The target is hypoxanthine-guanine phosphoribosyltransferase from Mycoplasma pneumoniae.

Target sequence: MGIKSIIIDQKQVEAGCNAALKWCNEHFAGKQVIVLGILKGCIPFLGKLISQFTFDLQLDFVAVASYHGGSRQQEAPKIVLDMSHDPKGKDILLIEDIVDSGRSIKLVLDLLHTRKAKSVILVSFIEKLKPREADIKVDYSCFKNQDEFLVGFGLDYQGFYRNLPYVGVFDPEDN

Starting nanobody, numbered sequentially along the chain: EVQLVESGGGVVQPGGSLRLSCVASRITISNRAMAWYRQTPGNQRDWLATIFSAGVTAYADSVKGRFTVSRDNAKNTVYLQMNSLRPEDTALYYCRDIDTGYWGQGTLVTVSS

Predicted structure:
């Protein structure tokens, strides 16, 4: 098992974060925002951004699990750590490492809508270009990717590799 | 398979300007990150500039203020405008599609008096 290739090297990761930072600072200028990270993968990306945001914010987190109980039916995602601030009437900046199927994101978006958030802007580090199971909109993404298995910069395999300063293509069957 | 073809390299005097082009085929360059790198003999390829989705650009410190990356989606082409060229800018210049990791063949820029 190993990293087959580096597709987003460390300098590109840093440049991508700086581009997203500029986009967010322009988009949220003059607003009070809840910055909501989806744990655990958001941490490296959000960590590059949070201390450089120029708008007023409260930092918050949510964690979603797609626990599979061995059923033939696909289990829906569930909130396992809820946010602590009330999103009612607030502009929300939702931070994710990667948007793939969109199921976890859809749950969080529906929650924020039910709780009467004023607006929700989804910013992702990576967006997969394949058709999604859930109907969601990604407002900004730093990078696109077709459909490779990725690790690094928050992306994991079995909890490992989140700390890599780059994104690589991973082959669980390679030595 | 992706093809990236760089052109526009040549010999130029210090202080001069060149515009490099990177024509892409079998991908659409809109809504993705496209980057320029350069390489001198015996060294790794150095990142210079990236144009991201929505048109945001980023530059290495060594070229900021002198180089400008842009693209023309209708021509499926990425450009690197290089101004105020210096002898240390002499290198082989590469275009890269970050999404796929593919590199072009490179175009040579020589800056000499």
């Amino acid at each position: 098992m190993g990293i087959k290739s580096i597709i987003i090297d460390q300098k590109q990761v840093e440049a991508g974060c700086n581009a997203a930072l500029k986009w967010c600072n322009e988009h949220f200028a003059g607003k009070q925002v809840i910055v909501l990270g989806i744990l655990k993968g958001c941490i490296p990306f959000l960590g590059k951004l949070i201390s450089q945001f120029t708008f007023d914010l409260q930092l918050d987190f949510v964690a979603v699990a797609s626990y599979h109980g061995g059923s033939r039916q696909q289990e829906a995602p569930k909130i396992v750590l809820d946010m602590s601030h009330d999103p009612k009437g607030k502009d929300i900046l939702l931070i994710e490492d990667i948007v793939d199927s969109g199921r976890s994101i859809k749950l969080v978006l529906d929650l924020l809508h039910t709780r009467k958030a004023k607006s929700v802007i989804l910013v992702s580090f990576i967006e997969k270009l394949k058709p999604r199971e859930a109907d969601i909109k990604v407002d900004y993404s730093c990078f696109k990717n077709q459909d490779e298995f990725l690790v690094g910069f928050g992306l994991d395999y079995q909890g490992f590799y989140r700390n890599l300063p780059y994104v690589g293509v991973f082959d669980p069957e390679d030595n | 398979e992706v093809q990236l073809v760089e052109s526009g390299g040549g010999v130029v005097q210090p202080g001069g300007s060149l515009r490099l082009s990177c024509v892409a085929s079998r991908i659409t360059i809109s809504n993705r990150a496209m980057a320029w790198y350069r390489q001198t003999p015996g060294n790794q390829r150095d990142w210079l500039a990236t144009i991201f989705s929505a048109g945001v650009t980023a530059y290495a410190d060594s070229v900021k203020g002198r180089f400008t990356v842009s693209r023309d989606n209708a021509k499926n082409t990425v450009y690197l405008q290089m101004n105020s060229l210096r002898p240390e800018d002499t290198a082989l210049y590469y275009c890269r599609d970050i999404d796929t990791g593919y590199w072009g063949q490179g175009t040579l820029v020589t800056v000499s008096s």

All structures and binding effects described here are inferred by computation, not observed in experiments.

The first candidate makes two changes in the binder's CDR2, A54P and V56A, and ranks better than the starting design. Ala54 has no consistent contact with the target, whereas Pro54 rests against the target's loop residue Tyr140. Shortening Val56 to alanine leaves only a light touch on Ala19 in the target's helix, and binder Ser53 loses its hydrogen bond to the backbone of target Ser141. Proline may help by setting its ring against the tyrosine and stiffening the loop, though neither change is tested alone. This candidate becomes the template, the design on which further changes are made.

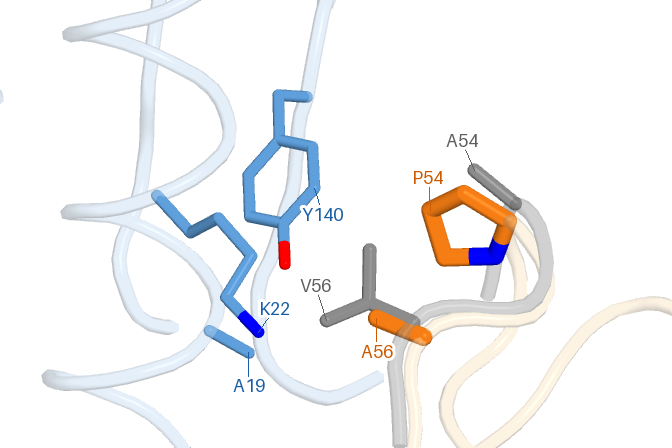
A54P and V56A near target Ala19, Lys22 and Tyr140, with old side chains in gray, new ones in orange and target residues in blue. Only one of the repeated predictions is pictured each time, with dashes for its possible hydrogen bonds; a bond that most other predictions lack is treated as absent in the text.

With I98V in CDR3, predicted affinity is lower. Ile98 lies against both Gln12 in the target's helix and Phe143 on a target strand, while valine, one carbon shorter, keeps only Phe143. The position appears to need enough bulk to span the two. The template keeps isoleucine.

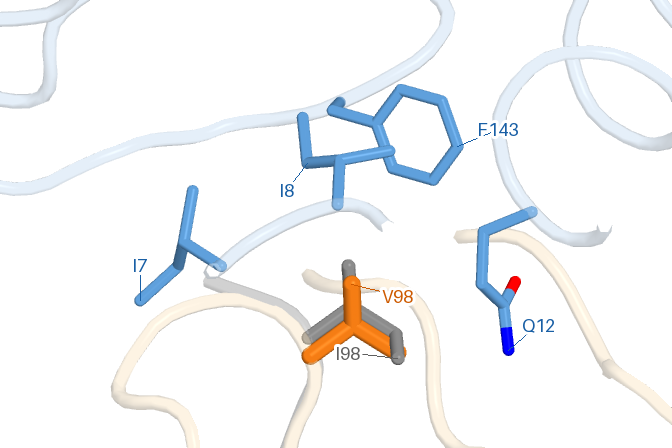
I98V beside target Ile7, Ile8, Gln12 and Phe143.

Pairing R96P with D99E in CDR3 brings a large predicted loss. In the template, Arg96 hydrogen-bonds to the backbone of target Ile6 and Ile7 and forms a salt bridge with Asp9. Binder Asp99 lies against target Lys144 and Asn145, bonding to the latter through its own backbone. The candidate has no reliably modelled binding position, so its contacts cannot be read. Proline cannot supply arginine's polar bonds and may distort the base of the loop, but the longer glutamate could also contribute. Both changes are dropped.

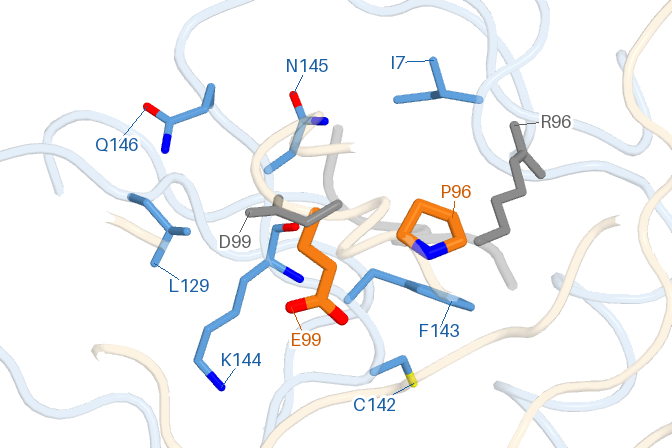
R96P and D99E with target Ile7 and the stretch from Cys142 to Gln146.

The next candidate combines I98F and T100I, also in CDR3, and predicted binding is stronger. Phe98 keeps isoleucine's contacts with target Gln12 and Phe143 and also reaches Ile8. Position 100 only grazes target Ile7, whether it is threonine or isoleucine. Elsewhere, binder Asn31 gains a backbone hydrogen bond to target Lys144, and Asp99 now lies against target Gln146 and bonds to its backbone. The binder gives up the bonds from Tyr37 to Gln12 and from Arg96 to Ile6, along with Trp47's contact with Ala15. A larger nonpolar side chain at 98 is a plausible explanation, consistent with the valine result, but the pair shares the credit. Both changes enter the template.

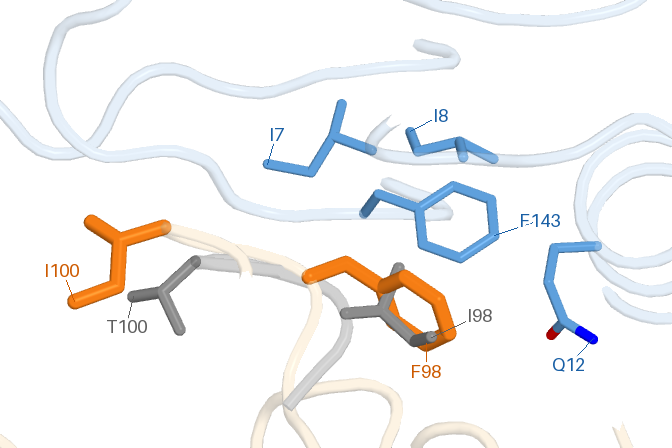
I98F and T100I near target Ile7, Ile8, Gln12 and Phe143.

N31L in CDR1 together with F52K in CDR2 ranks far worse. In the template, the backbone of Asn31 bonds to target Lys144, and Phe52 covers Ala15, Gly16 and Ala19 on the target's helix as well as Phe143. Those small helix residues leave room for a broad, flat ring. The candidate yields no dependable complex. Lysine would bring a charge into this nonpolar patch, although the effect of leucine cannot be separated out. The template stands.

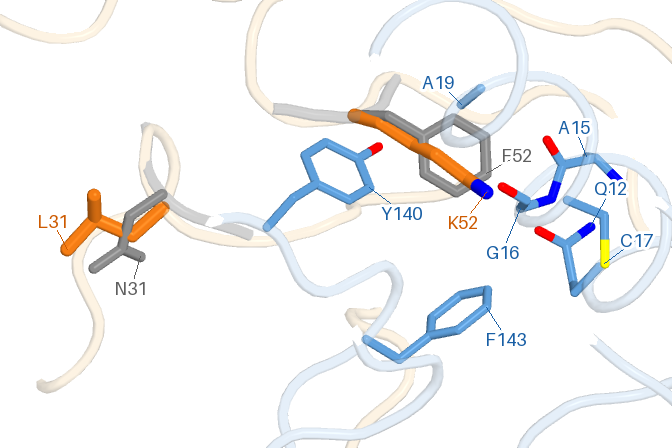
N31L and F52K laid onto the template's pose, near target Ala15, Gly16, Ala19 and Phe143.

At the same two positions, N31F and F52V give much lower predicted affinity. Again the binder cannot be placed with confidence. Valine is nonpolar but probably too small to cover the helix and Phe143 as Phe52 does, while phenylalanine at 31 puts a bulky ring where asparagine sits by target Lys144. Either could matter, and neither is kept.

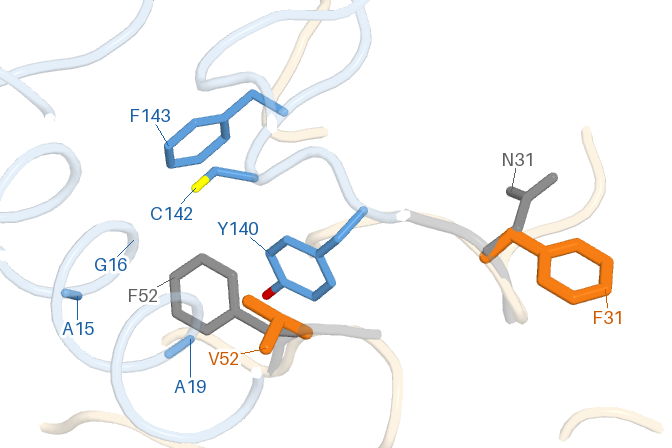
N31F and F52V superimposed on the template's pose, with target Ala15, Gly16, Ala19, Tyr140 and Phe143.

N31D on its own produces a predicted gain. Asp31 retains the backbone hydrogen bond to target Lys144 and now also nestles against that residue. Aspartate is nearly the same shape as asparagine, so the likely benefit is a negative charge near the lysine at little steric cost, although no salt bridge is modelled. Asp31 joins the template.

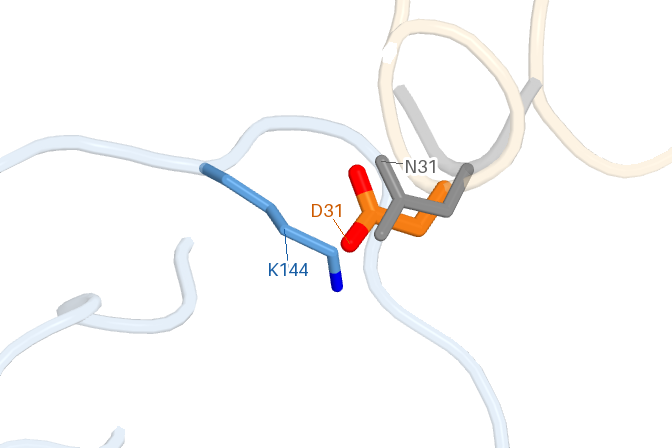
N31D next to target Lys144.

For R32E in CDR1 with F98R in CDR3, predicted binding is far weaker. The template's Arg32 leans on target Lys144, and its Phe98 sits against Gln12 and Phe143. No trustworthy arrangement emerges for the candidate. Glutamate might seem a natural neighbor for lysine, but any such benefit does not rescue the pair. Arginine at 98 would put a charge where nonpolar bulk has been favored, which is a possible cause but not an isolated one. Both changes are set aside.

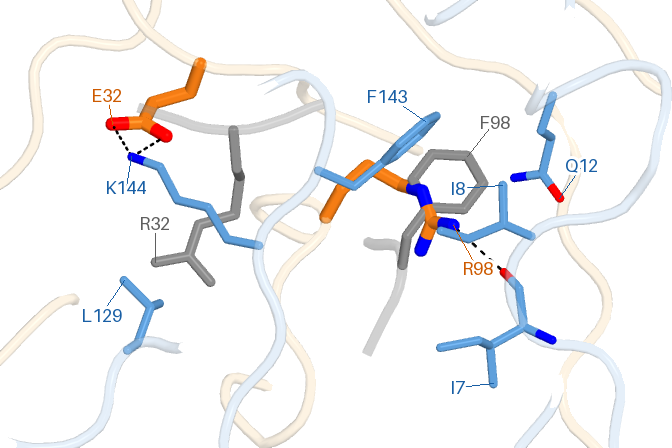
R32E and F98R among target Ile8, Gln12, Phe143 and Lys144.

The single change F52I ranks far worse. Phe52's contacts with target Ala15, Gly16, Ala19 and Phe143 give way to a complex too uncertain to interpret. Here the loss belongs to position 52 alone. Since isoleucine is also hydrophobic, the patch seems to require the size and flat shape of the ring as well as its nonpolar character. Phe52 stays.

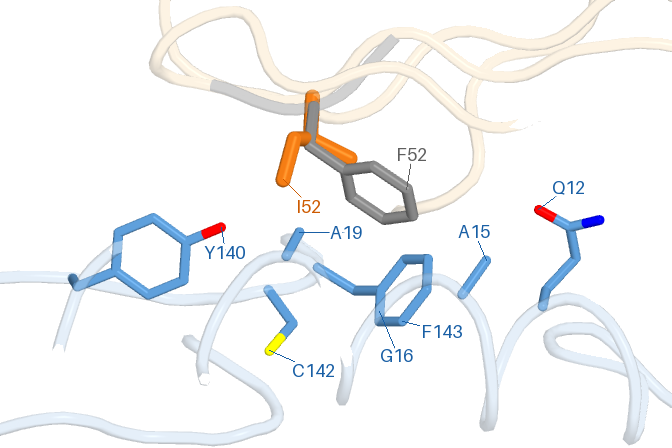
F52I placed on the template's pose, facing target Ala15, Gly16, Ala19 and Phe143.

Predicted affinity is higher with D99G in CDR3. Asp99 lies against target Asn145 and Gln146, with a hydrogen bond to the Gln146 backbone. Gly99 instead uses its own backbone to bond to Asn145 and to the backbone of Gln146, while neighboring Ile100 loses a contact with target Glu148. Glycine's flexibility and lack of a side chain may let the loop settle against the end of the target's strand. The template takes on Gly99.

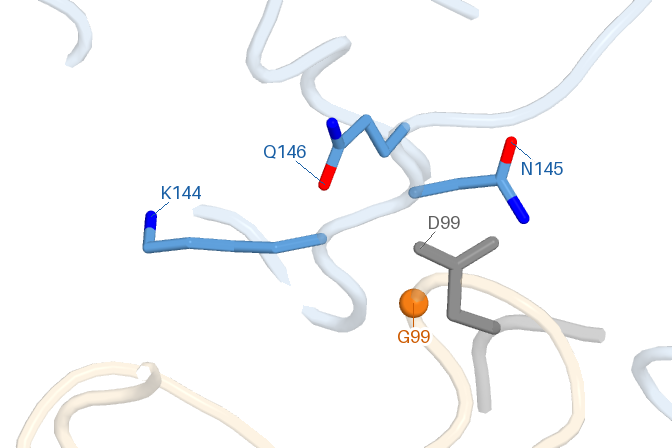
D99G alongside target Lys144, Asn145 and Gln146.

Combining D31E in CDR1 with R96Q in CDR3 results in a large predicted loss. In the template, Asp31 bonds to and rests against target Lys144, while Arg96 by now only brushes Ile6 and Ile7. The candidate's placement is unreliable. Glutamate keeps the charge but adds length, and glutamine removes a charge from a residue with little target contact. The contacts do not explain so large an effect, and the template is unchanged.

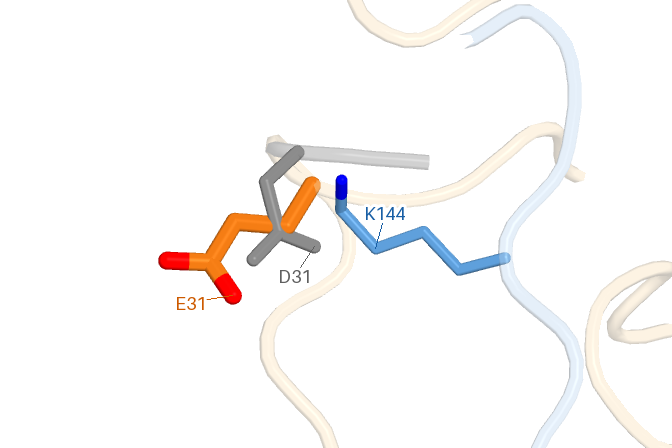
D31E overlaid on the template's pose, beside target Lys144.

With F52S, predicted binding is much weaker. Serine is small and polar, and would leave most of the surface under Phe52, from target Ala15 to Ala19 and across to Phe143, uncovered. No convincing complex is modelled, and the change is discarded.

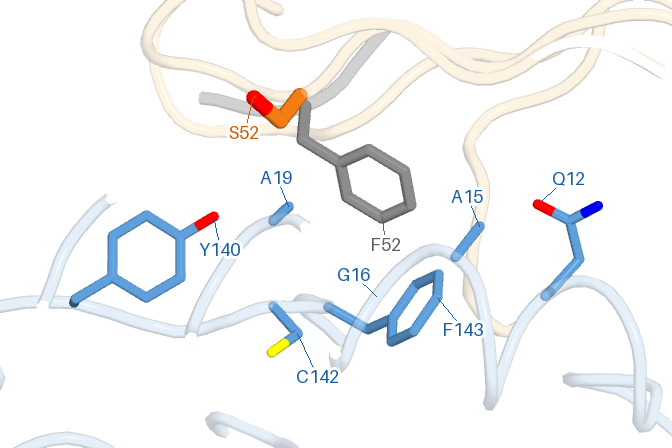
F52S laid onto the template's pose, opposite target Ala15, Gly16, Ala19 and Phe143.

F52Q ranks far below the template. Glutamine has more reach than serine, yet it too leaves the binder without a well-defined position. Its flexible chain and polar amide are probably a poor substitute for a ring against the target's alanines, Gly16 and Phe143. The template retains phenylalanine.

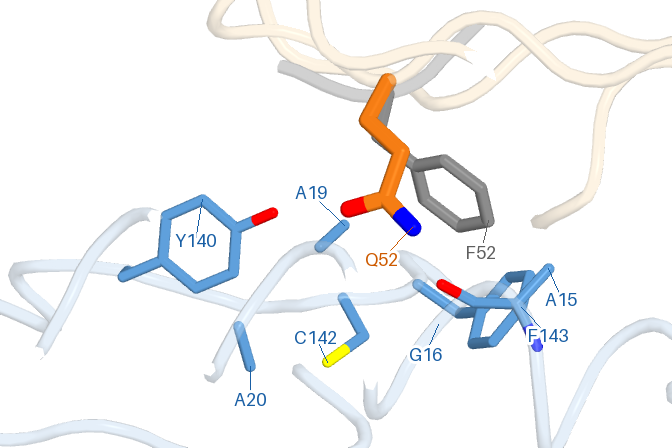
F52Q superimposed on the template's pose, near target Ala15, Gly16, Ala19, Ala20 and Phe143.

R96Y in CDR3 leaves predicted affinity about the same. Where Arg96 only skims target Ile6 and Ile7, Tyr96 lies against Ile7 and hydrogen-bonds to its backbone, and binder Phe98 picks up a contact with Ile8. Meanwhile, binder Asp31 and Arg32 no longer rest on target Lys144, and Ser53 loses a backbone hydrogen bond to target Tyr140. Gains on one side of the interface may be offset by losses on the other. The template keeps Arg96.

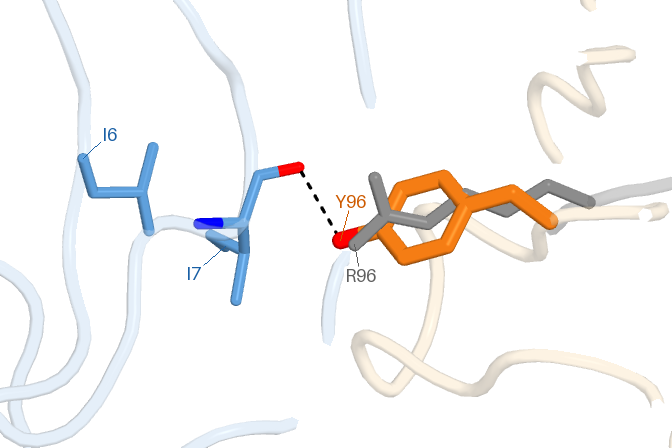
R96Y by target Ile6 and Ile7.

The candidate carrying D31R in CDR1 ranks worse. Arg31 preserves the backbone hydrogen bond to target Lys144, but trades aspartate's snug contact for a positive charge close to the lysine's own. Binder Arg32 also loses its contact with Lys144. Repulsion is the likely cause, and it fits the order of the single changes: aspartate above asparagine, and arginine below aspartate. Asp31 remains.

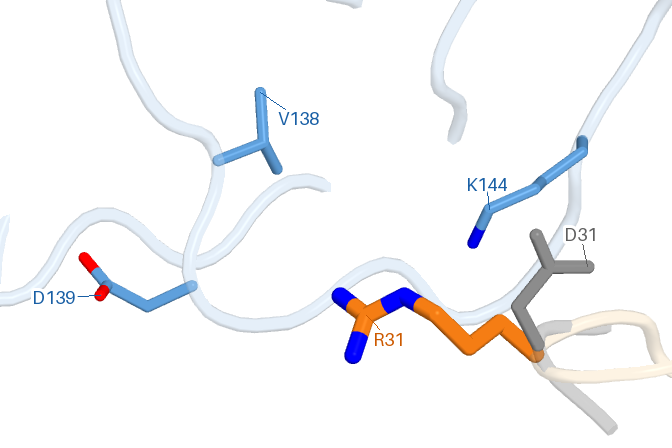
D31R with target Val138, Asp139 and Lys144.

F52H in CDR2 with G101M in CDR3 gives far lower predicted affinity. The template has Phe52 over the target's helix and Phe143, with Gly101 just grazing Ile7, and the candidate has no credible docked structure. Histidine is flat and aromatic but smaller and more polar than phenylalanine, while methionine adds bulk where there was no side chain. The result agrees with the other changes at 52, though methionine may share the blame. Neither is carried forward.

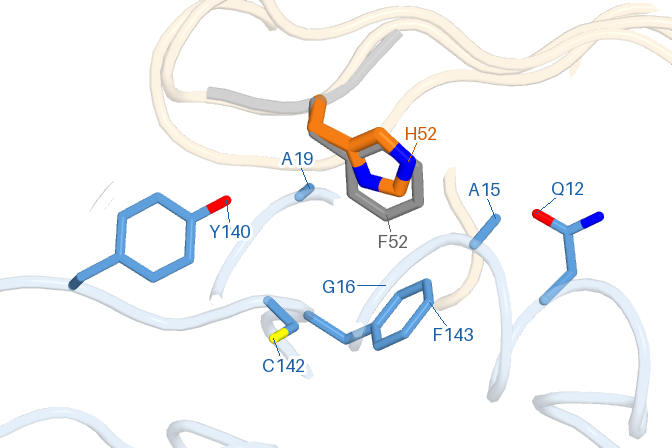
F52H placed on the template's pose, near target Ala15, Gly16, Ala19 and Phe143.

The best design overall is the template as it stands after D99G, carrying N31D, A54P, V56A, I98F, D99G and T100I. It ranks far better than the starting nanobody, and its interface is modelled with confidence.

Final sequence: EVQLVESGGGVVQPGGSLRLSCVASRITISDRAMAWYRQTPGNQRDWLATIFSPGATAYADSVKGRFTVSRDNAKNTVYLQMNSLRPEDTALYYCRDFGIGYWGQGTLVTVSS

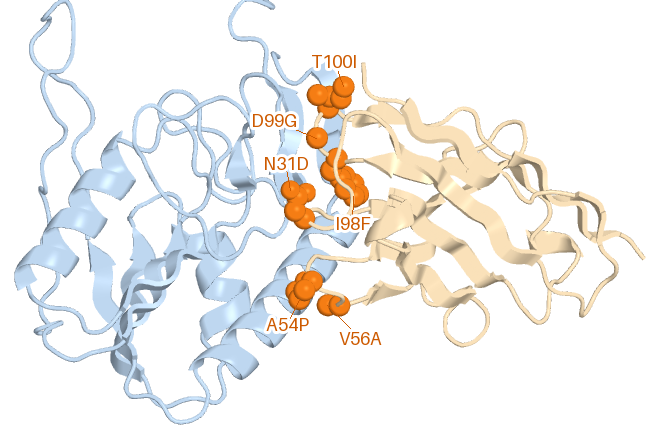
The final complex, with the target in pale blue, the binder in pale orange and side chains that differ from the start as orange spheres.

The predictions favor a binder that surrounds the target's Phe143 and the adjacent helix with nonpolar side chains. Phenylalanine at binder position 52 is the clearest requirement, covering target Ala15, Gly16, Ala19 and Phe143. Isoleucine, serine and glutamine there each bring a large predicted loss, as do the pairs containing lysine, valine or histidine. Position 98 appears to want a large hydrophobic residue spanning Gln12 and Phe143, with phenylalanine in the best design and valine apparently too short.

Along the target's strand, the predictions favor a short acidic residue at 31 beside Lys144 and disfavor a positive one. At 99 they favor glycine, whose backbone bonds to Asn145 and Gln146. Pro54 with Ala56 is supported only as a pair, and Ile100 only alongside Phe98. Position 96 accepts arginine or tyrosine about equally, while the pairs containing proline or glutamine there rank far worse. The remaining contacts, from binder Ala33 to Phe143, Tyr37 to Asp9, Trp47 to Lys11 and Gln12, Thr50 to Gln12 and Ser53 to Tyr140, appear in the final model, but those positions are never varied, so their preferences are unknown.